Mutating an antibody Fv against the CHAD domain-containing protein of Herbaspirillum

Target sequence (residues unprefixed): MERRRALLDSLVALKGAHEQATVVLSGIMIDAVRASKGSGAVPQVKAMRAYRKAIKTLKIQCLQVEMVLAELDKPGLPE

Starting Fv (heavy chain H:, light chain L:, each numbered sequentially): VH: EVQLVESGGGLVQPGGSLRLSCEASEIASVDDLDNWVRQAPGKGLEWVSIILTAGYKSYADSVKGRFTISRDNSKNTMYLQMNSLRAEDTAVYYCARSSINIPFDFWGQGTLVTVSS VL: QSVLTQPPSVSAAPGQKVTISCSGSSSKLEYLDISWYQQLPGTAPKLLIYDNDKRPSGIPDRFSGSKSGTSATLGITGLQTGDEADYYCGTFDDDTIESVFGGGTKLTVL

Folding the sequences together gives this model.
């Protein structure tokens, strides 16, 4: 019961990190499309830094889910 | 605002053991990374160990195999079990909390460990 | 063992500006973010700068940070005698899940 709740919580955190990374990338893509049509400035290097940080968060949350899953696979551990 | 309080420091002989505790006023969230950082007298900061909320652990090379980090979530307490202590482990030991976005923004007051004959 | 190099000491008079450098030999540092910490005598360190150039709440704007390539700089303007402290740079490696601090810089305000 508590281990299943830990898995669900870790997956929710991973999904949130994925959504944030997608939002950041989508913003960059929108700006790039506008610039290609002459309607705005090109995306700045700082925007790509923000995306790299979002990917860092996603990577760490992925590791956390992996650890929770590994604990669920251990024989002899109480539920 | 998170408050961190270390305890368990003291005088110990080479080859001995100590367990340090760090009590936190707030439970660690999934974004929190809890750390031990030490500072030998008159020296700089040295990162020692980290524990993630799901239990992933990492150690500095200088302490691997001798030190073990752990956490008891029911007590909001992180531990550092220090075995096979050497004179070079003499330091003030801080617990510190990072988040993924903001590193080391909360520190305890430190606890002194002295390893001497 | 630090991969981040800082000068051992810097000094300047009250009201002046100083900079403290932090550099490393690893190309990884191009993609890692640098943080800065102040340690006043007898106290725990305090975060001054994160993400290379951002100040946490409560840190005055006379503290600033920058990074170019594998080199980072802490700037302090309007020096006060209360700024006399040790200053450390640091970074977190999200591949190895490890942190490292520079060797520290002692600031003396003359």
């Amino acid at each position: 019961m508590e281990r299943r709740r830990a898995l669900l919580d870790s997956l929710v955190a991973l999904k949130g990190a994925h959504e944030q990374a997608t939002v950041v990338l989508s913003g960059i893509m929108i700006d790039a499309v506008r610039a290609s049509k002459g309607s705005g400035a090109v995306p700045q290097v700082k925007a790509m830094r923000a995306y790299r940080k979002a990917i860092k968060t996603l990577k760490i949350q992925c590791l956390q889910v992996e650890m929770v899953l590994a604990e669920l696979d251990k024989p002899g551990l109480p539920e | 605002e998170v408050q961190l309080v270390e305890s368990g420091g003291g005088l110990v002989q080479p080859g001995g053991s100590l367990r340090l505790s760090c009590e936190a006023s707030e439970i660690a969230s999934v974004d929190d990374l809890d750390n031990w950082v030490r500072q030998a007298p008159g020296k700089g900061l040295e990162w020692v160990s980290i524990i993630l909320t799901a239990g992933y652990k990492s150690y500095a090379d200088s302490v691997k195999g001798r030190f073990t980090i752990s956490r008891d979530n029911s007590k909001n307490t992180m531990y550092l079990q220090m075995n096979s202590l050497r004179a070079e482990d003499t330091a003030v030991y801080y617990c510190a909390r990072s988040s993924i976005n903001i590193p080391f923004d909360f520190w305890g007051q430190g606890t002194l460990v002295t390893v001497s004959s | 063992q630090s991969v981040l190099t800082q000068p051992p000491s810097v000094s300047a008079a009250p009201g002046q500006k100083v900079t403290i450098s932090c550099s490393g030999s690893s190309s990884k540092l191009e993609y890692l973010d640098i943080s800065w910490y102040q340690q006043l005598p007898g106290t725990a360190p305090k975060l001054l700068i994160y993400d290379n150039d951002k100040r946490p709440s409560g840190i005055p704007d006379r503290f600033s940070g920058s990074k170019s390539g594998t080199s980072a700089t802490l700037g302090i303007t309007g020096l006060q005698t209360g700024d006399e402290a040790d200053y450390y740079c640091g970074t977190f490696d999200d591949d190895t899940i490890e942190s490292v601090f520079g060797g520290g810089t002692k600031l003396t305000v003359l």

All structures and outcomes here come from computational prediction, and none has been confirmed by experiment.

1. L:D51->W, in CDR-L2, was predicted to weaken binding. The aspartate had rested against target K53 and formed a salt bridge with it, while the mutant could not be placed reliably on the target. Removing the acid probably left K53 poorly compensated, particularly with the positive L:K54 close by. The starting design remained the running best.

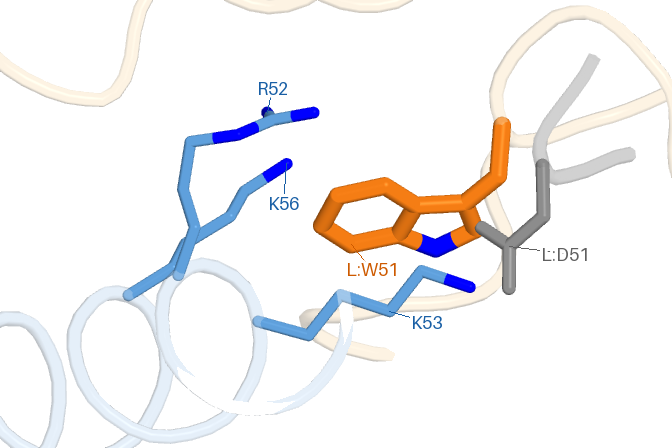
L:D51->W with target R52, K53 and K56; close-ups show the old side chain in gray, the new one in orange and target residues in blue. Here and below, any dashes link polar atoms that lie close in one sampled model; the text counts only contacts that most of the models share.

2. With H:A54->M, in CDR-H2, computed binding went up. Alanine had contacted only Q64. Methionine kept that contact and its backbone hydrogen bond, and also reached S10 and V68. The extra surface covered by the long, nonpolar side chain apparently outweighed the loss of hydrogen bonding between H:T53 and Q64. This mutant became the running best.

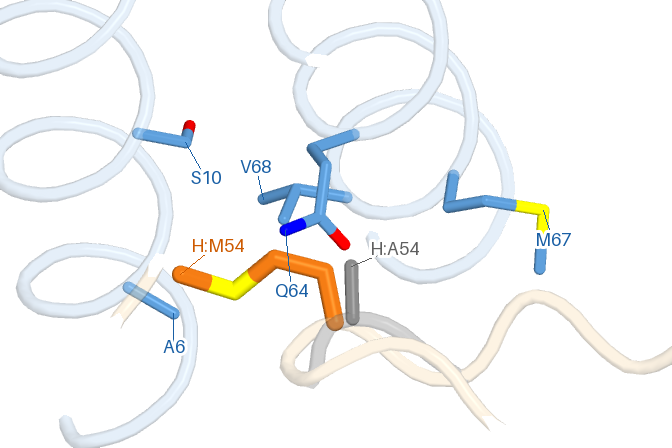
H:A54->M with target A6, S10, Q64, M67 and V68.

3. H:G55->R and H:Y56->E, together in CDR-H2, were strongly disfavored by the calculation. The glycine had only grazed Q64 and M67, whereas the tyrosine had lain against L63 and M67. No dependable complex emerged for the mutant, and it was dropped. Glutamate is a poor match for that hydrophobic patch, and arginine may have crowded the loop, but their effects could not be separated.

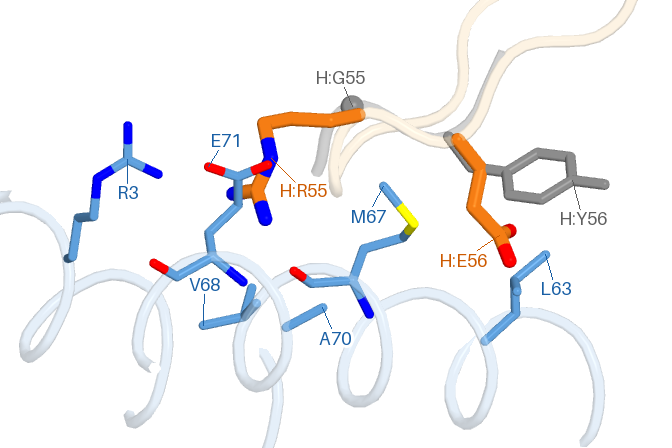
H:G55->R and H:Y56->E, laid onto the earlier design's pose, with target R3, L63, M67, V68, A70 and E71.

4. H:N101->Q, in CDR-H3, left computed binding essentially unchanged. Asparagine had made only marginal contact with K53 and T57, and the longer amide leaned on K53 and hydrogen-bonded to T57. The contacts did not explain why this closer approach brought no gain. The running best kept H:N101.

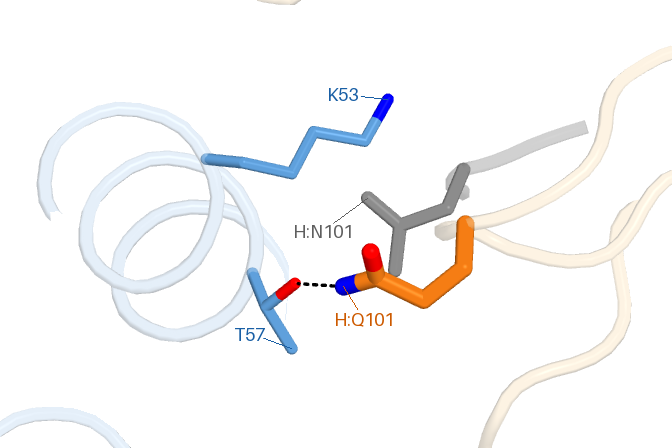
H:N101->Q with target K53 and T57.

5. The combination of H:D31->V in CDR-H1 and H:M54->Q in CDR-H2 was predicted to diminish binding sharply. H:D31 had hydrogen-bonded to Q61, and H:M54 had sat among S10, Q64 and V68. The mutant's position on the target was uncertain. A valine side chain cannot hydrogen-bond, and glutamine is a more polar neighbor for V68, so either mutation or both could have been responsible. Neither was kept.

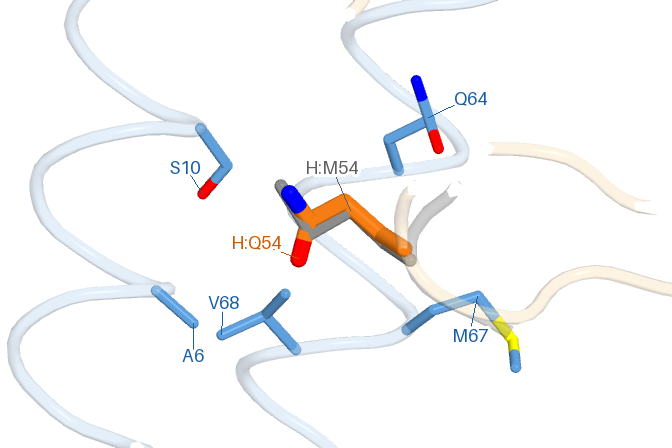
H:M54->Q with target A6, S10, Q64, M67 and V68.

6. The CDR-H2 mutant H:L52->M underperformed in silico by a wide margin and was discarded. Leucine had pressed against Q64, and methionine gave no convincing binding arrangement. Since both are hydrophobic and similar in size, the position seemed to depend on leucine's branched shape, either to fit Q64 or to support the loop.

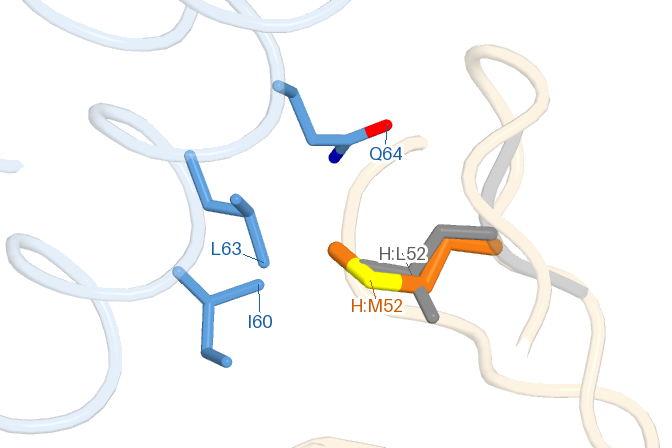
H:L52->M with target I60, L63 and Q64.

7. L:K54->E, in CDR-L2, was roughly neutral in the calculation. The lysine had no consistent target contact in the running best, and glutamate merely brushed R49. Elsewhere, L:D53 gained a salt bridge to R49, H:N101 gained a backbone hydrogen bond to K53, and H:M54 traded V68 for D9. The salt bridge from L:D33 to K53 and the backbone hydrogen bond from H:V30 to Q64 disappeared. Gains and losses appeared to cancel, and the running best stood.

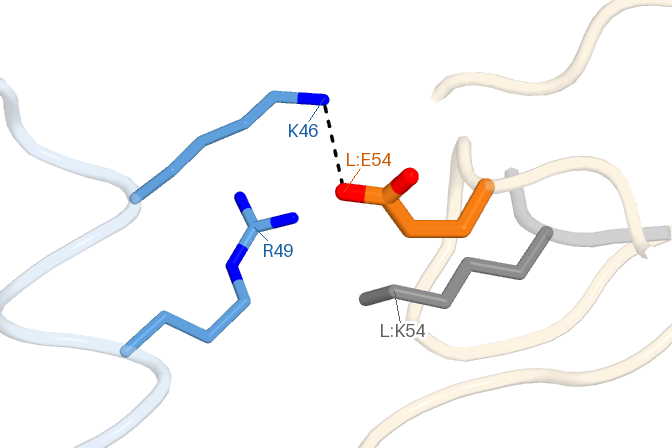
L:K54->E with target K46 and R49.

8. After L:D33->S, in CDR-L1, computed binding went down. Aspartate had formed salt bridges with K53 and K56, whereas the short, neutral serine made no lasting contact. H:M54 again traded V68 for D9, and H:V30 lost its backbone hydrogen bond to Q64. Those shifts had also occurred in the neutral mutant 7, making the missing charge the likelier cause. L:D33 was retained.

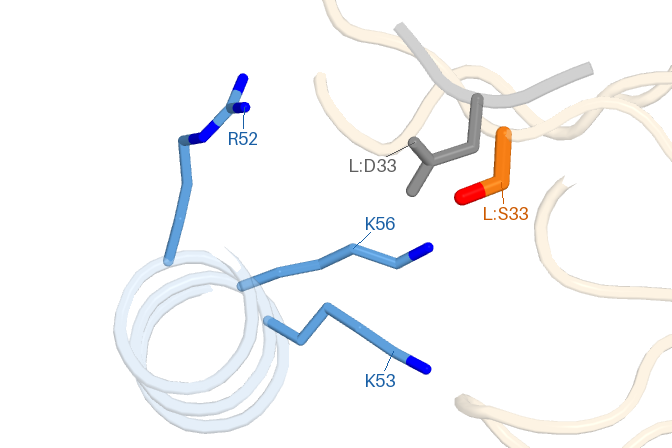
L:D33->S with target R52, K53 and K56.

9. H:V30->T, in CDR-H1, was predicted to strengthen binding. Threonine, which resembles valine in shape but carries a hydroxyl, preserved the contact with A13 and the backbone hydrogen bonds to Q61 and Q64, so local contacts did not explain the gain. Farther away, H:I100 gained a backbone hydrogen bond to K56 and H:N101 a hydrogen bond to T57, while L:D33 lost its salt bridge to K56. The Fv may have settled a little differently. The mutation joined the running best.

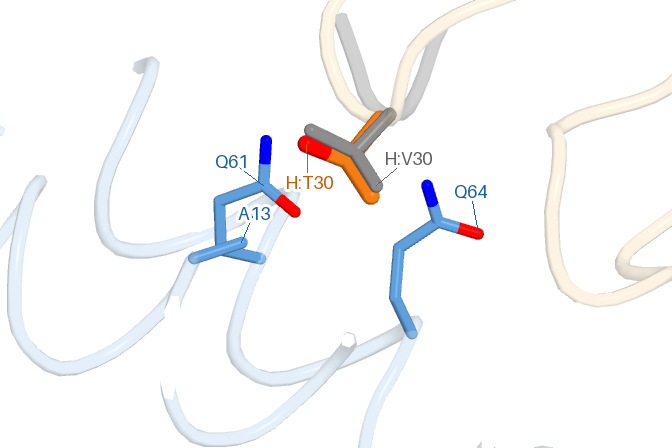
H:V30->T with target A13, Q61 and Q64.

10. Pairing H:Y56->F in CDR-H2 with L:I97->L in CDR-L3 made little difference to predicted binding. Phenylalanine covered L63 and M67 as tyrosine had, suggesting that the ring mattered more than the hydroxyl. Leucine contacted I60 where isoleucine had contacted L63, and L:F92 picked up a contact with K56. Neither mutation was carried forward.

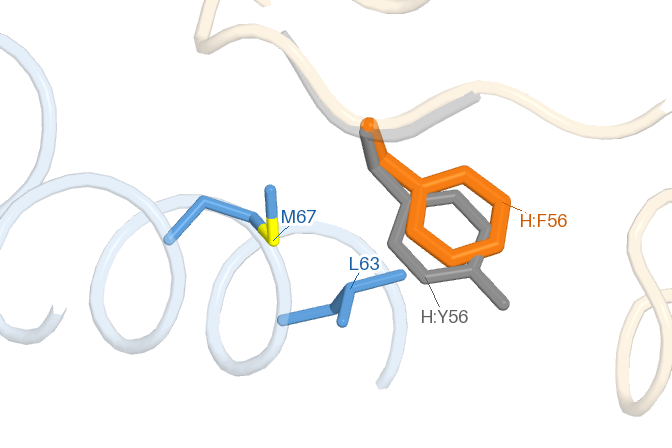
H:Y56->F with target L63 and M67.

11. H:I100->M in CDR-H3 plus L:D33->E in CDR-L1 performed on a par with the running best in silico. Methionine stayed against T57 and I60 but lost isoleucine's contacts with K56, while the longer acid switched its salt bridge from K53 to K56. Backbone hydrogen bonds appeared from H:T53 to Q64, H:N101 to K53 and L:Y31 to K56, and H:N101 lost its bond to T57. Both mutations conserved side-chain character, which may explain the tolerance. The running best was unchanged.

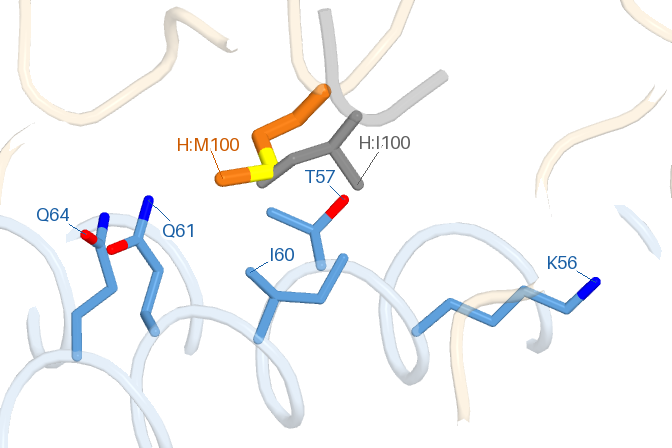
H:I100->M with target K56, T57, I60, Q61 and Q64.

12. L:I97->M, in CDR-L3, was favored by the calculation. The side chain's contact moved from L63 to I60, H:T53 regained a hydrogen bond to Q64, and L:F92 came against K56. Leucine had also reached I60 in mutant 10 without a net benefit, so that contact alone was an unlikely explanation. The flexible, unbranched methionine may have fitted this hydrophobic surface more comfortably. This became the running best.

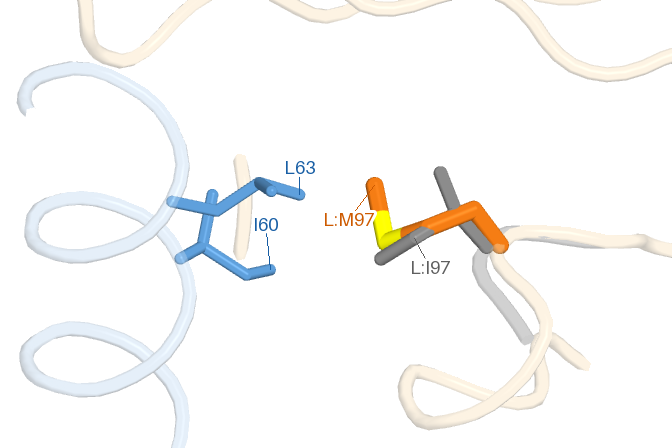
L:I97->M with target I60 and L63.

13. L:D94->N, in CDR-L3, was predicted to diminish binding. Asparagine kept the contact with K56 and added I60, but lost aspartate's salt bridge to K59. Because the two side chains are nearly the same size, the result pointed to the charge as the useful feature. L:D94 stayed.

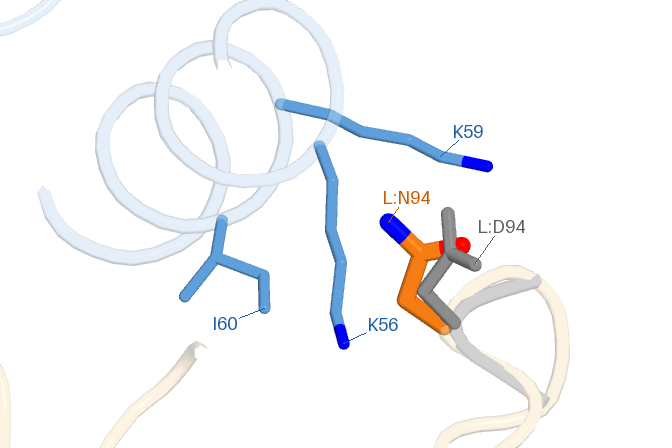
L:D94->N with target K56, K59 and I60.

14. L:D51->W and L:K54->E, combined in CDR-L2, were predicted to boost binding. Tryptophan gave up the salt bridge to K53 but lay across R49, R52 and K53, with a backbone hydrogen bond to R49. Glutamate replaced an unengaged lysine and formed salt bridges with R49 and K53. L:D53 also paired with R49, and H:N101 hydrogen-bonded to the K53 backbone. Separately, the tryptophan had been disfavored and the glutamate neutral. Plausibly, L:E54 took over the charge pairing and freed the ring to cover the long basic side chains, although mutations adopted in between may also have contributed. Both entered the running best.

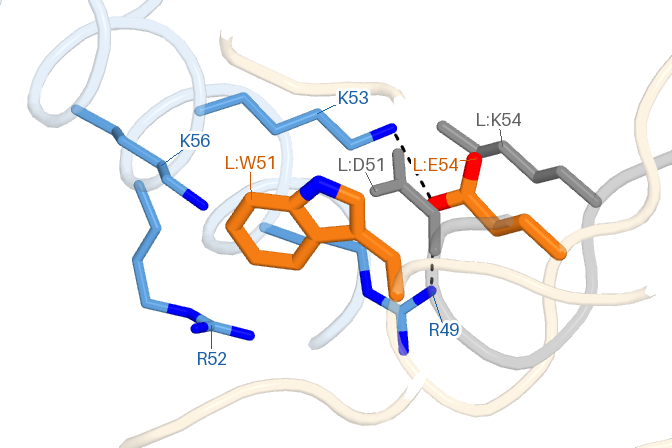
L:D51->W and L:K54->E with target R49, R52, K53 and K56.

15. With H:N101->W in CDR-H3 and L:D53->E in CDR-L2, computed binding went down steeply. The asparagine had hydrogen-bonded to T57 and the K53 backbone, and the aspartate had paired with R49. The mutant yielded no trustworthy bound structure and was set aside. Tryptophan may have been too bulky for the small polar site, but harm from lengthening the acid could not be excluded.

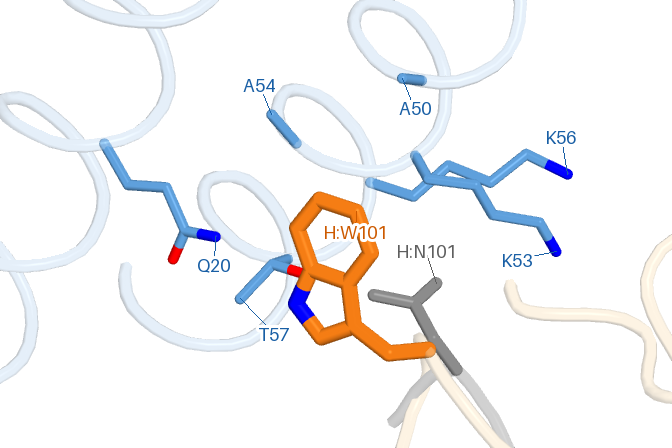
H:N101->W with target Q20, A50, K53, A54, K56 and T57.

The overall best was mutant 14, carrying H:V30->T, H:A54->M, L:D51->W, L:K54->E and L:I97->M. It far outperformed the starting design in silico, and its interface was predicted with moderate confidence.

Final Fv: VH: EVQLVESGGGLVQPGGSLRLSCEASEIASTDDLDNWVRQAPGKGLEWVSIILTMGYKSYADSVKGRFTISRDNSKNTMYLQMNSLRAEDTAVYYCARSSINIPFDFWGQGTLVTVSS VL: QSVLTQPPSVSAAPGQKVTISCSGSSSKLEYLDISWYQQLPGTAPKLLIYWNDERPSGIPDRFSGSKSGTSATLGITGLQTGDEADYYCGTFDDDTMESVFGGGTKLTVL

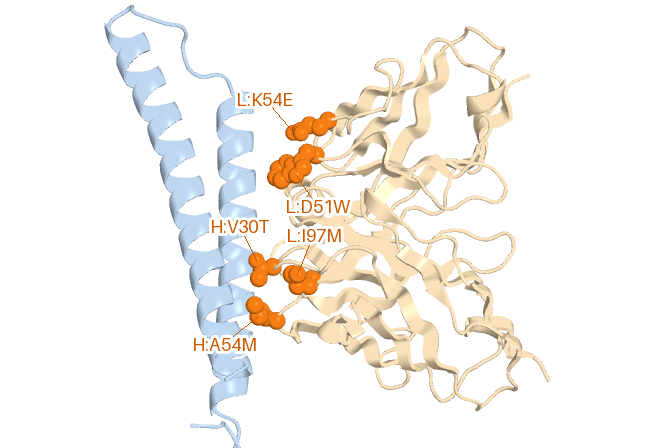
The whole final complex, with the target in pale blue, the binder in pale orange and side chains that differ from the start as orange spheres.

The predictions favor a binder that meets this target's basic helical stretch, from R49 to K59, with acids. In the final model, L:D33 paired with R52, L:D53 with R49, L:E54 with R49 and K53, and L:D94 and L:D95 with K59. The large aromatic L:W51 was favored only in a design that also had L:E54.

Around I60, L63, M67 and V68, the predictions favor hydrophobic side chains: an aromatic ring at H:Y56, methionines at H:M54 and L:M97, and nonpolar bulk at H:I100 and L:F92. Target Q64 served as a hub, contacted by the branched H:L52 and hydrogen-bonded by H:T30, H:T53 and the H:M54 backbone. An amide at H:N101 suited K53 and T57.

The calculations argue against neutralizing L:D33 or L:D94, removing L:D51 without a replacement acid nearby, and swapping H:L52 for methionine. On the weaker evidence of paired mutations, they also discourage charges at H:G55 and H:Y56, valine at H:D31 with glutamine at H:M54, and a bulky ring at H:N101 with a longer acid at L:D53.